Mutating a helical minibinder against rare lipoprotein A

The target was rare lipoprotein A from Solirubrobacter, or possibly one domain of it: MPRSTLRRSLLCAGALCLTASATTPALADAAPQVGVSAKRLNIQTGSRATVKGRLQAPGSVRLQIQRGHRWVTIDRDRTDARGRYALRGRLRQPTSARARVKTSSGATRVVGRLNVYRRALASWYGPGLFGNKLGCGGTLTTGSIGVANKHLPCGSKVTLRHRGRVLRVRVIDRGPYVGGREYDLTAATARKLGFSGHGPIQATR

The starting design was a minibinder of 77 residues: MTIEEQFEDHIRQEVEYFIAHTEHFAKKHPGDEEALADYAAKLLVYVLYKIYMMGERLILKNEYGMTDDEVDAVQAQ

A model of the two together, with the target as the first chain:
């Protein structure tokens, strides 16, 4: 509550029932050490992921992705005098990983999941096959979420994108066995992504 | 490509799927003709359903002017 407003308004004749509480943004919103103003974390292979923002104090920043138990730097920047930074990392291989900003002062901030997509051919399945055993265990149901794949280990996580929708799923089945097709989406997975028929999908693996 | 050509291409791809999956099943269960026939019948249900859904989609889009989202809504079950 602003001190100047209250000190003068306490003698009001009832017309000032609503005091304007002006909190300074700095007091009400103690700025984070690593501010993030914009990010682009769902990209095609060869494109740049971006994270932009501002540090409380000028310094160096890194864009990092998680690989196992380690954080790998994919870009670096030095802020301007106002602490503004723009990180742009390029990855040429499909991947999905947690991403963070790390500063020279040691502050870190996880900014989300970086998904780097390639094109894969897919179809979907379910009707006629519900009740069948899945190649990775369990039973295919109308509610099953996941994909079939010939080669990826059972339980492997894959992020899919189609028509702007993003879904992270597990490999739960074997197949498809048609040459050139890499994934079969369960019926429920296809519905969530708006995927129909057969054709390209974006996949992080 | 005409609607008929698009539909024929889709049918061809589903027939290729049927062939590939029945061949794979037969290799895993050599000589078991009864199991193969049972599997093929289930797979045919799947293939025919997929052909029906794509055919309906093509008609709704091209003859009735529906968008992909409108067709998705009609076909959602």
């Amino acid at each position: 509550m602003p001190r100047s407003t209250l000190r003068r308004s306490l003698l009001c004749a009832g017309a000032l029932c609503l005091t304007a509480s002006a909190t300074t943004p700095a007091l009400a919103d103690a700025a984070p050490q690593v501010g993030v103003s914009a990010k682009r974390l769902n990209i095609q292979t060869g494109s740049r992921a971006t994270v932009k923002g501002r540090l409380q104090a000028p310094g160096s920043v890194r864009l990092q992705i998680q690989r196992g138990h380690r954080w790998v730097t994919i870009d670096r920047d030095r802020t301007d005098a106002r602490g503004r930074y723009a990180l742009r990392g390029r990855l040429r291989q499909p991947t999905s990983a947690r991403a963070r900003v790390k500063t020279s002062s040691g502050a870190t901030r996880v900014v989300g999941r970086l998904n780097v997509y390639r094109r894969a051919l897919a179809s979907w399945y379910g009707p006629g096959l519900f009740g069948n055993k899945l190649g990775c265990g369990g039973t295919l149901t109308t509610g099953s979420i996941g994909v079939a794949n010939k080669h990826l280990p059972c339980g492997s996580k894959v992020t899919l994108r189609h028509r702007g929708r993003v879904l992270r799923v597990r490999v739960i089945d074997r197949g498809p066995y048609v040459g050139g097709r890499e994934y079969d989406l369960t019926a429920a997975t296809a519905r969530k992504l708006g995927f129909s028929g057969h054709g390209p999908i974006q996949a992080t693996r | 490509m005409t609607i008929e050509e698009q539909f024929e291409d889709h049918i061809r791809q589903e027939v290729e799927y049927f062939i590939a999956h029945t061949e794979h099943f037969a290799k895993k269960h050599p000589g078991d003709e009864e199991a193969l026939a049972d599997y093929a019948a289930k797979l045919l249900v799947y293939v025919l359903y997929k052909i029906y859904m794509m055919g309906e989609r093509l008609i709704l889009k091209n003859e009735y002017g529906m968008t992909d989202d409108e067709v998705d809504a009609v076909q959602a079950q």

The site on the target combined strands and loops. One stretch ran from the aromatic W124 and Y125 into a loop spanning G126 to L129. Another loop presented P176, Y177 and V178, while R163, R181, D184, S196 and H198 supplied charged and polar groups. Throughout this post, residues numbered above 100 belong to the target and the rest to the binder.

The binder's first helix lay against the P176 loop and H198, its second met the W124 stretch, and its third faced R163. Each candidate carried a single mutation and was compared with the incumbent, the best design up to that point. All structures and outcomes here were computed, and none was measured at the bench.

The first candidate, H21Q, was predicted to be harmful. In the first helix, H21 had rested against the target's P176 and Y177 and hydrogen bonded to the Y177 backbone. Glutamine preserved the contacts with Y177 but let go of P176, and the binder's Q13 lost a hydrogen bond to R181. The flat histidine ring probably fitted this loop better than a flexible amide did. The starting design remained the incumbent.

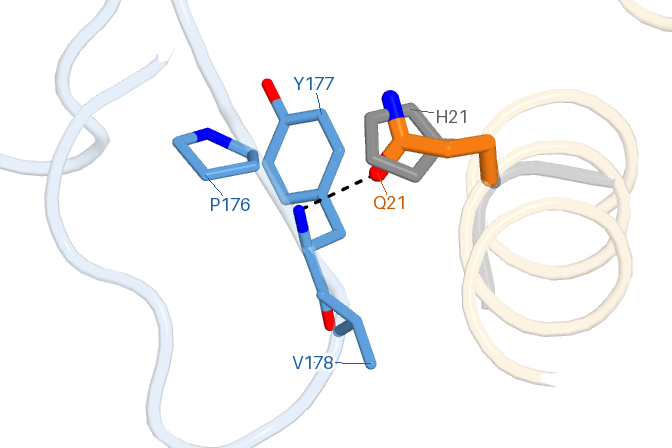
H21Q is shown with the old side chain in gray, the new one in orange, and target residues P176, Y177 and V178 in blue. Each close-up shows one of several predicted models, with close polar atoms joined by dashes; the text counts only contacts that most of the models share.

Y46T, in the second helix, was predicted to be very helpful. The tyrosine had lain across W124, Y125 and L129, with a hydrogen bond to the W124 backbone. Threonine still touched Y125, but it hydrogen bonded to the backbone of P127, and the main chains of T46 and P127 also bonded directly. The neighboring V45 gained contact with P127, although Q13 lost its backbone bond to R181. A shorter side chain seems to have let the helix settle against the loop, whose glycines leave its backbone accessible. This candidate became the incumbent.

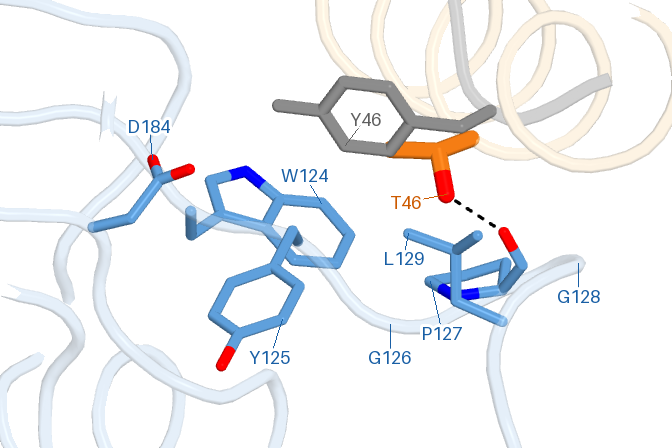
Y46T is shown beside the target stretch from W124 to L129, along with D184.

For R57P, the predicted effect was very harmful. R57, also in the second helix, had leaned on S196 while sitting close to the like charge of R163. Proline removed that charge but made no consistent contact with the target. The binder's M54 shifted from S196 to G197, and D69 lost a salt bridge to R165. Proline lacks the backbone hydrogen that helical bonding uses, so it may have disturbed the helix as well as giving up a contact.

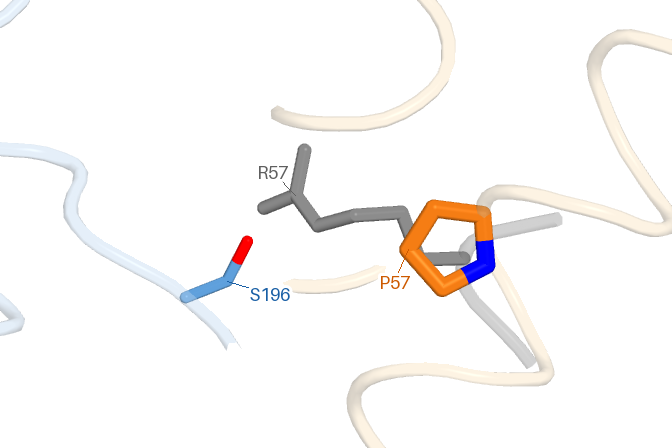
R57P is shown with target residue S196.

Y17F was predicted to be harmless, but it offered no gain and was not kept. In the first helix, Y17 had pressed against V178 and D184 and hydrogen bonded to the latter. Phenylalanine, which lacks the hydroxyl, retained only V178. Elsewhere, K50 gained a hydrogen bond to S123 and M54 left S196. The bond to D184 thus looked dispensable in this design, at least with the ring still present.

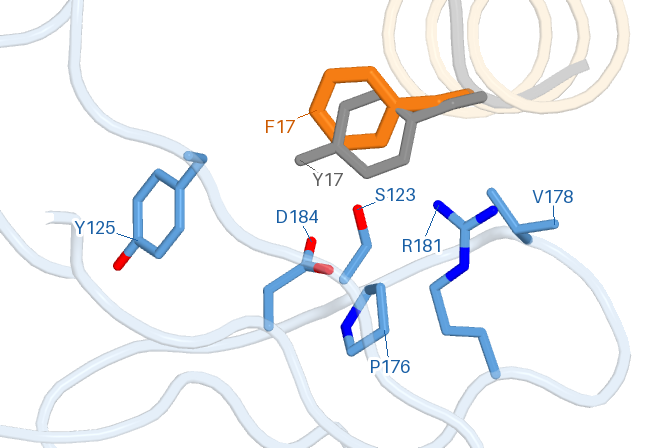
Y17F appears among target residues including S123, V178 and D184.

K42N also came out as harmless in the prediction, leaving the incumbent in place. This lysine in the second helix had only grazed P127, G128, L129 and N132, and asparagine brushed the same loop without reaching N132. Exchanging polar residues at the rim apparently put little at stake.

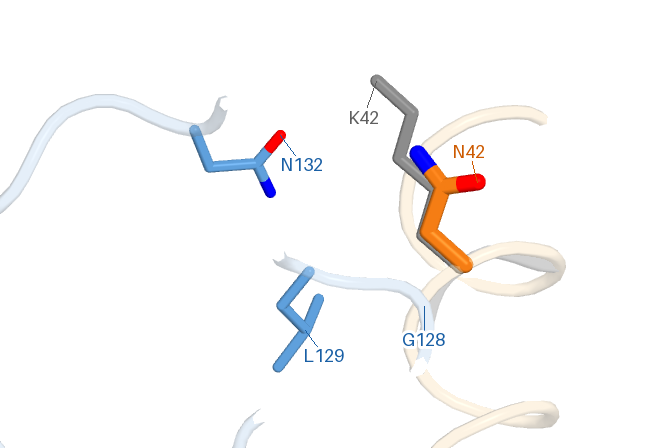
K42N is shown near target residues G128, L129 and N132.

In the third helix, A76L was predicted to be neutral. Alanine had scarcely reached the target's R191, whereas the longer leucine rested against it, and T46 picked up a hydrogen bond to the G126 backbone. The added contacts brought no clear benefit, and alanine stayed.

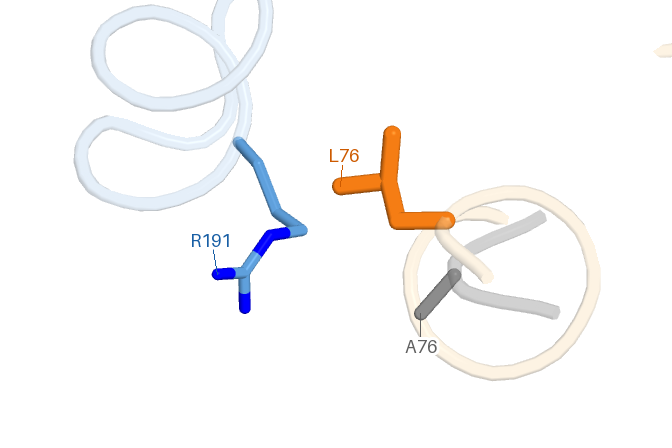
A76L is shown with target residue R191.

K50W was predicted to be very harmful. From the second helix, K50 had lain against W124 and hydrogen bonded to its backbone, close to the like charge of R181. Tryptophan kept the W124 contacts and added Y125. Around it, Q13 switched its hydrogen bond from R181 to H198, E14 and Y17 engaged R181, and both M54 and R57 lost their packing against S196. The local contacts did not explain so large a setback, though the bulky ring may have pushed the rest of the helix out of position.

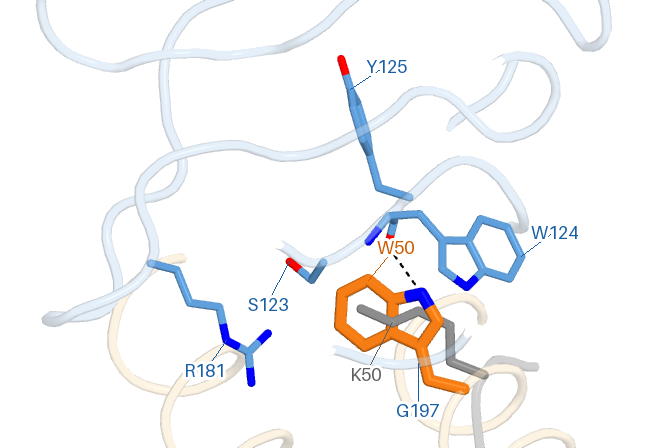
K50W appears with target residues including W124, Y125 and R181.

The prediction for D68N was harmless, with no gain to carry forward. Aspartate and asparagine both sat against R163 from the third helix, although the adjacent D69 lost its salt bridge to that arginine. A negative charge at position 68 did not appear essential.

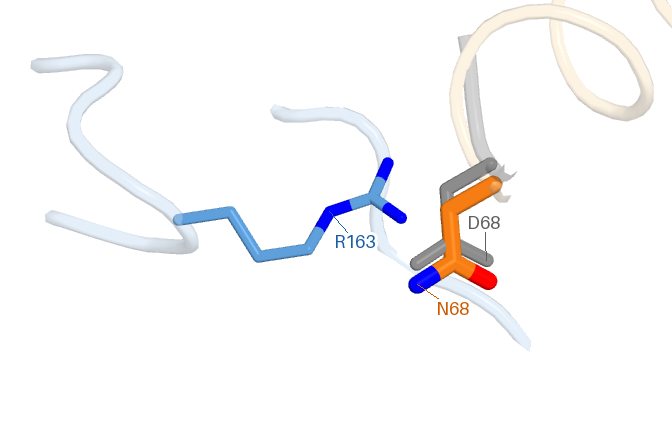
D68N is shown with target residue R163.

K42I was predicted to be harmful. Where lysine had skimmed the loop, isoleucine made firm contact with L129, and D9 gained a hydrogen bond to H198. However, V45 came away from P127, and T46 lost both its contact with Y125 and its main-chain bond to P127. Since asparagine had been tolerated, the missing charge was an unlikely cause. More plausibly, a branched hydrophobic group against L129 upset the close fit one helical turn away.

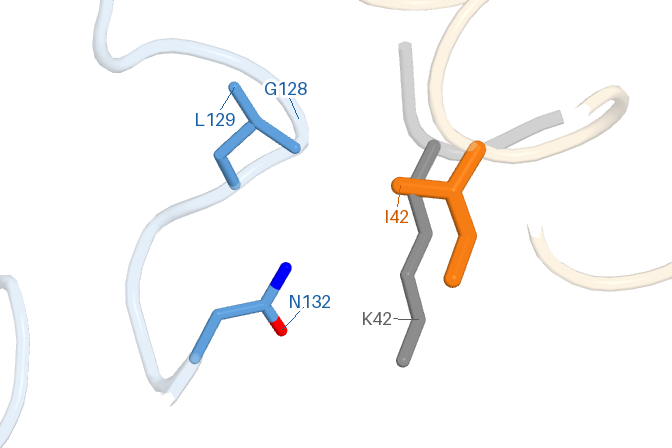
K42I is shown near target residues G128, L129 and N132.

Q13R was predicted to be harmless and did not displace the incumbent. Glutamine had touched H198 and hydrogen bonded to R181. Arginine also touched H198, with a backbone hydrogen bond to R181, so its role was much the same despite the added charge. Meanwhile, T46 gained a bond to the G126 backbone and M54 lost contact with S196.

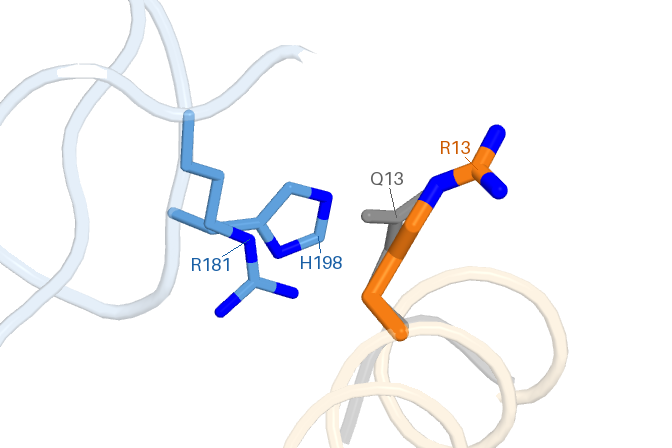
Q13R is shown with target residues R181 and H198.

At the same position, Q13L was predicted to be helpful. Leucine stayed against H198 and gave up the hydrogen bond to R181, and its neighbors rearranged. E14 replaced H10 in touching and hydrogen bonding to H198, E16 formed a salt bridge with R181, and K50 no longer sat near that arginine's positive charge. The benefit may have come from these better pairings, which neither glutamine nor arginine had produced. The new incumbent carried both Y46T and Q13L.

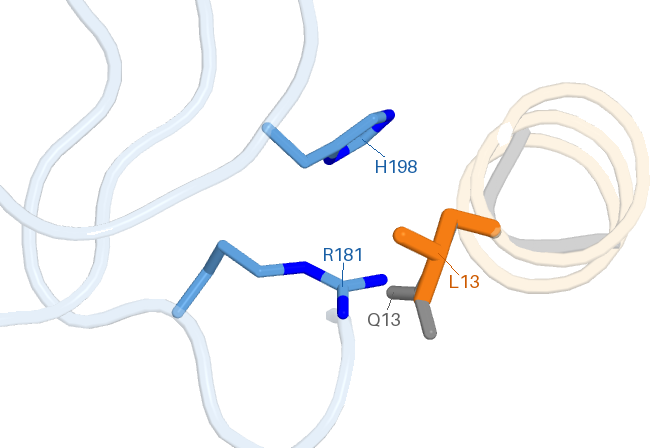
Q13L is shown with target residues R181 and H198.

Against this incumbent, Y17L was predicted to be harmful. Y17 by now spanned S123, V178, D184 and H198, still with its hydrogen bond to D184, while leucine reached only V178. Phenylalanine had also kept only V178 and been tolerated, so the contacts alone did not separate the two. The broad aromatic ring may have been what mattered, although phenylalanine was tried before Q13L was in place.

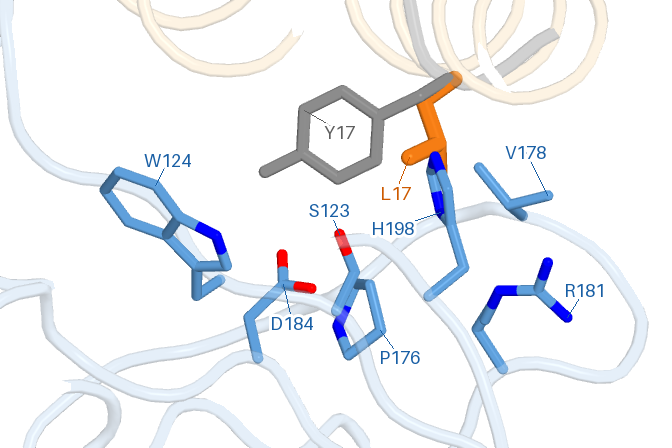
Y17L appears among target residues including S123, V178, D184 and H198.

D68E registered as harmless in the prediction and was not adopted. The longer glutamate lay against R163 just as aspartate had, while Y17 lost its contact with S123. Together with D68N, this suggested that position 68 could accept modest changes in length or charge.

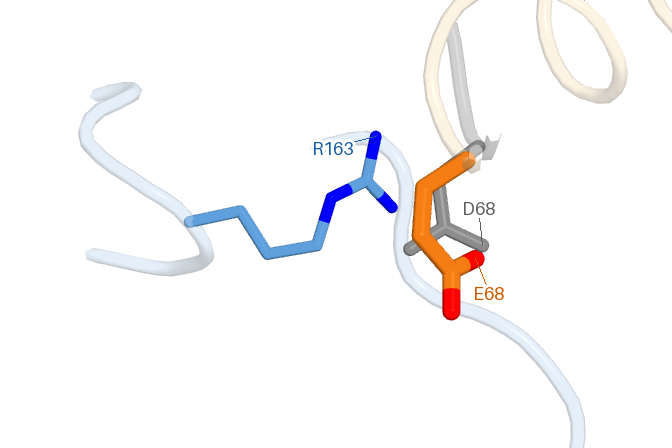
D68E is shown with target residue R163.

T46S was predicted to be harmful. In the incumbent, threonine touched Y125, hydrogen bonded to the backbones of G126 and P127, and made the main-chain bond to P127. Serine retained a bond to the P127 backbone but lost the rest, touching L129 instead. In the first helix, L13 gained a backbone bond to R181, but E16 lost its salt bridge and Y17 withdrew from S123 and H198. Threonine's extra methyl group probably steadied it against Y125 without imposing the bulk of tyrosine.

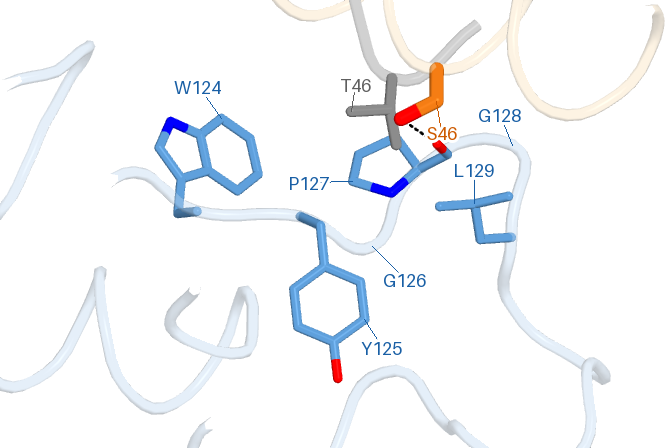
T46S is shown beside the target stretch from W124 to L129.

The predicted effect of Y17V was harmful. Valine held on to V178 but gave up tyrosine's contacts with S123, D184 and H198, and the binder's H21 lost touch with V178. As with leucine, hydrophobic character alone seemed a poor substitute for an aromatic ring.

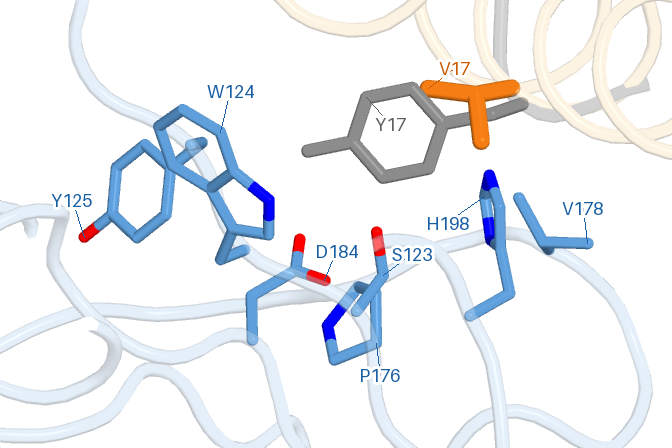
Y17V appears among target residues including S123, V178, D184 and H198.

The best design carried Q13L and Y46T, which together were predicted to be very helpful relative to the start: MTIEEQFEDHIRLEVEYFIAHTEHFAKKHPGDEEALADYAAKLLVTVLYKIYMMGERLILKNEYGMTDDEVDAVQAQ

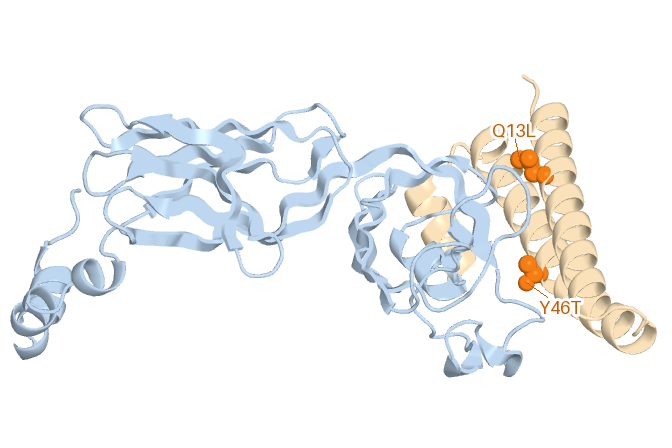
The final complex is shown with the target in pale blue, the binder in pale orange, and the side chains changed by Q13L and Y46T as orange spheres.

The predictions favored, above all, a close fit between the binder's second helix and the target stretch from W124 to G128. Threonine suited position 46 better than the larger tyrosine or smaller serine, combining contact with Y125 and hydrogen bonds to the loop backbone. V45, Y49 and K50 completed that surface, and M54 and R57 rested on S196.

In the first helix, they favored an aromatic ring at 17 against V178, histidine at 21 against P176 and Y177, and leucine at 13 against H198, with E14 and E16 pairing with H198 and R181 respectively. In the third helix, D69 and D72 formed salt bridges with R163 and R165, though neither was tested by mutation, while positions 68 and 76 tolerated the changes tried. The predictions argued against proline at 57 and tryptophan at 50 most strongly, and also against aliphatic residues at 17 and isoleucine in place of a polar residue at 42.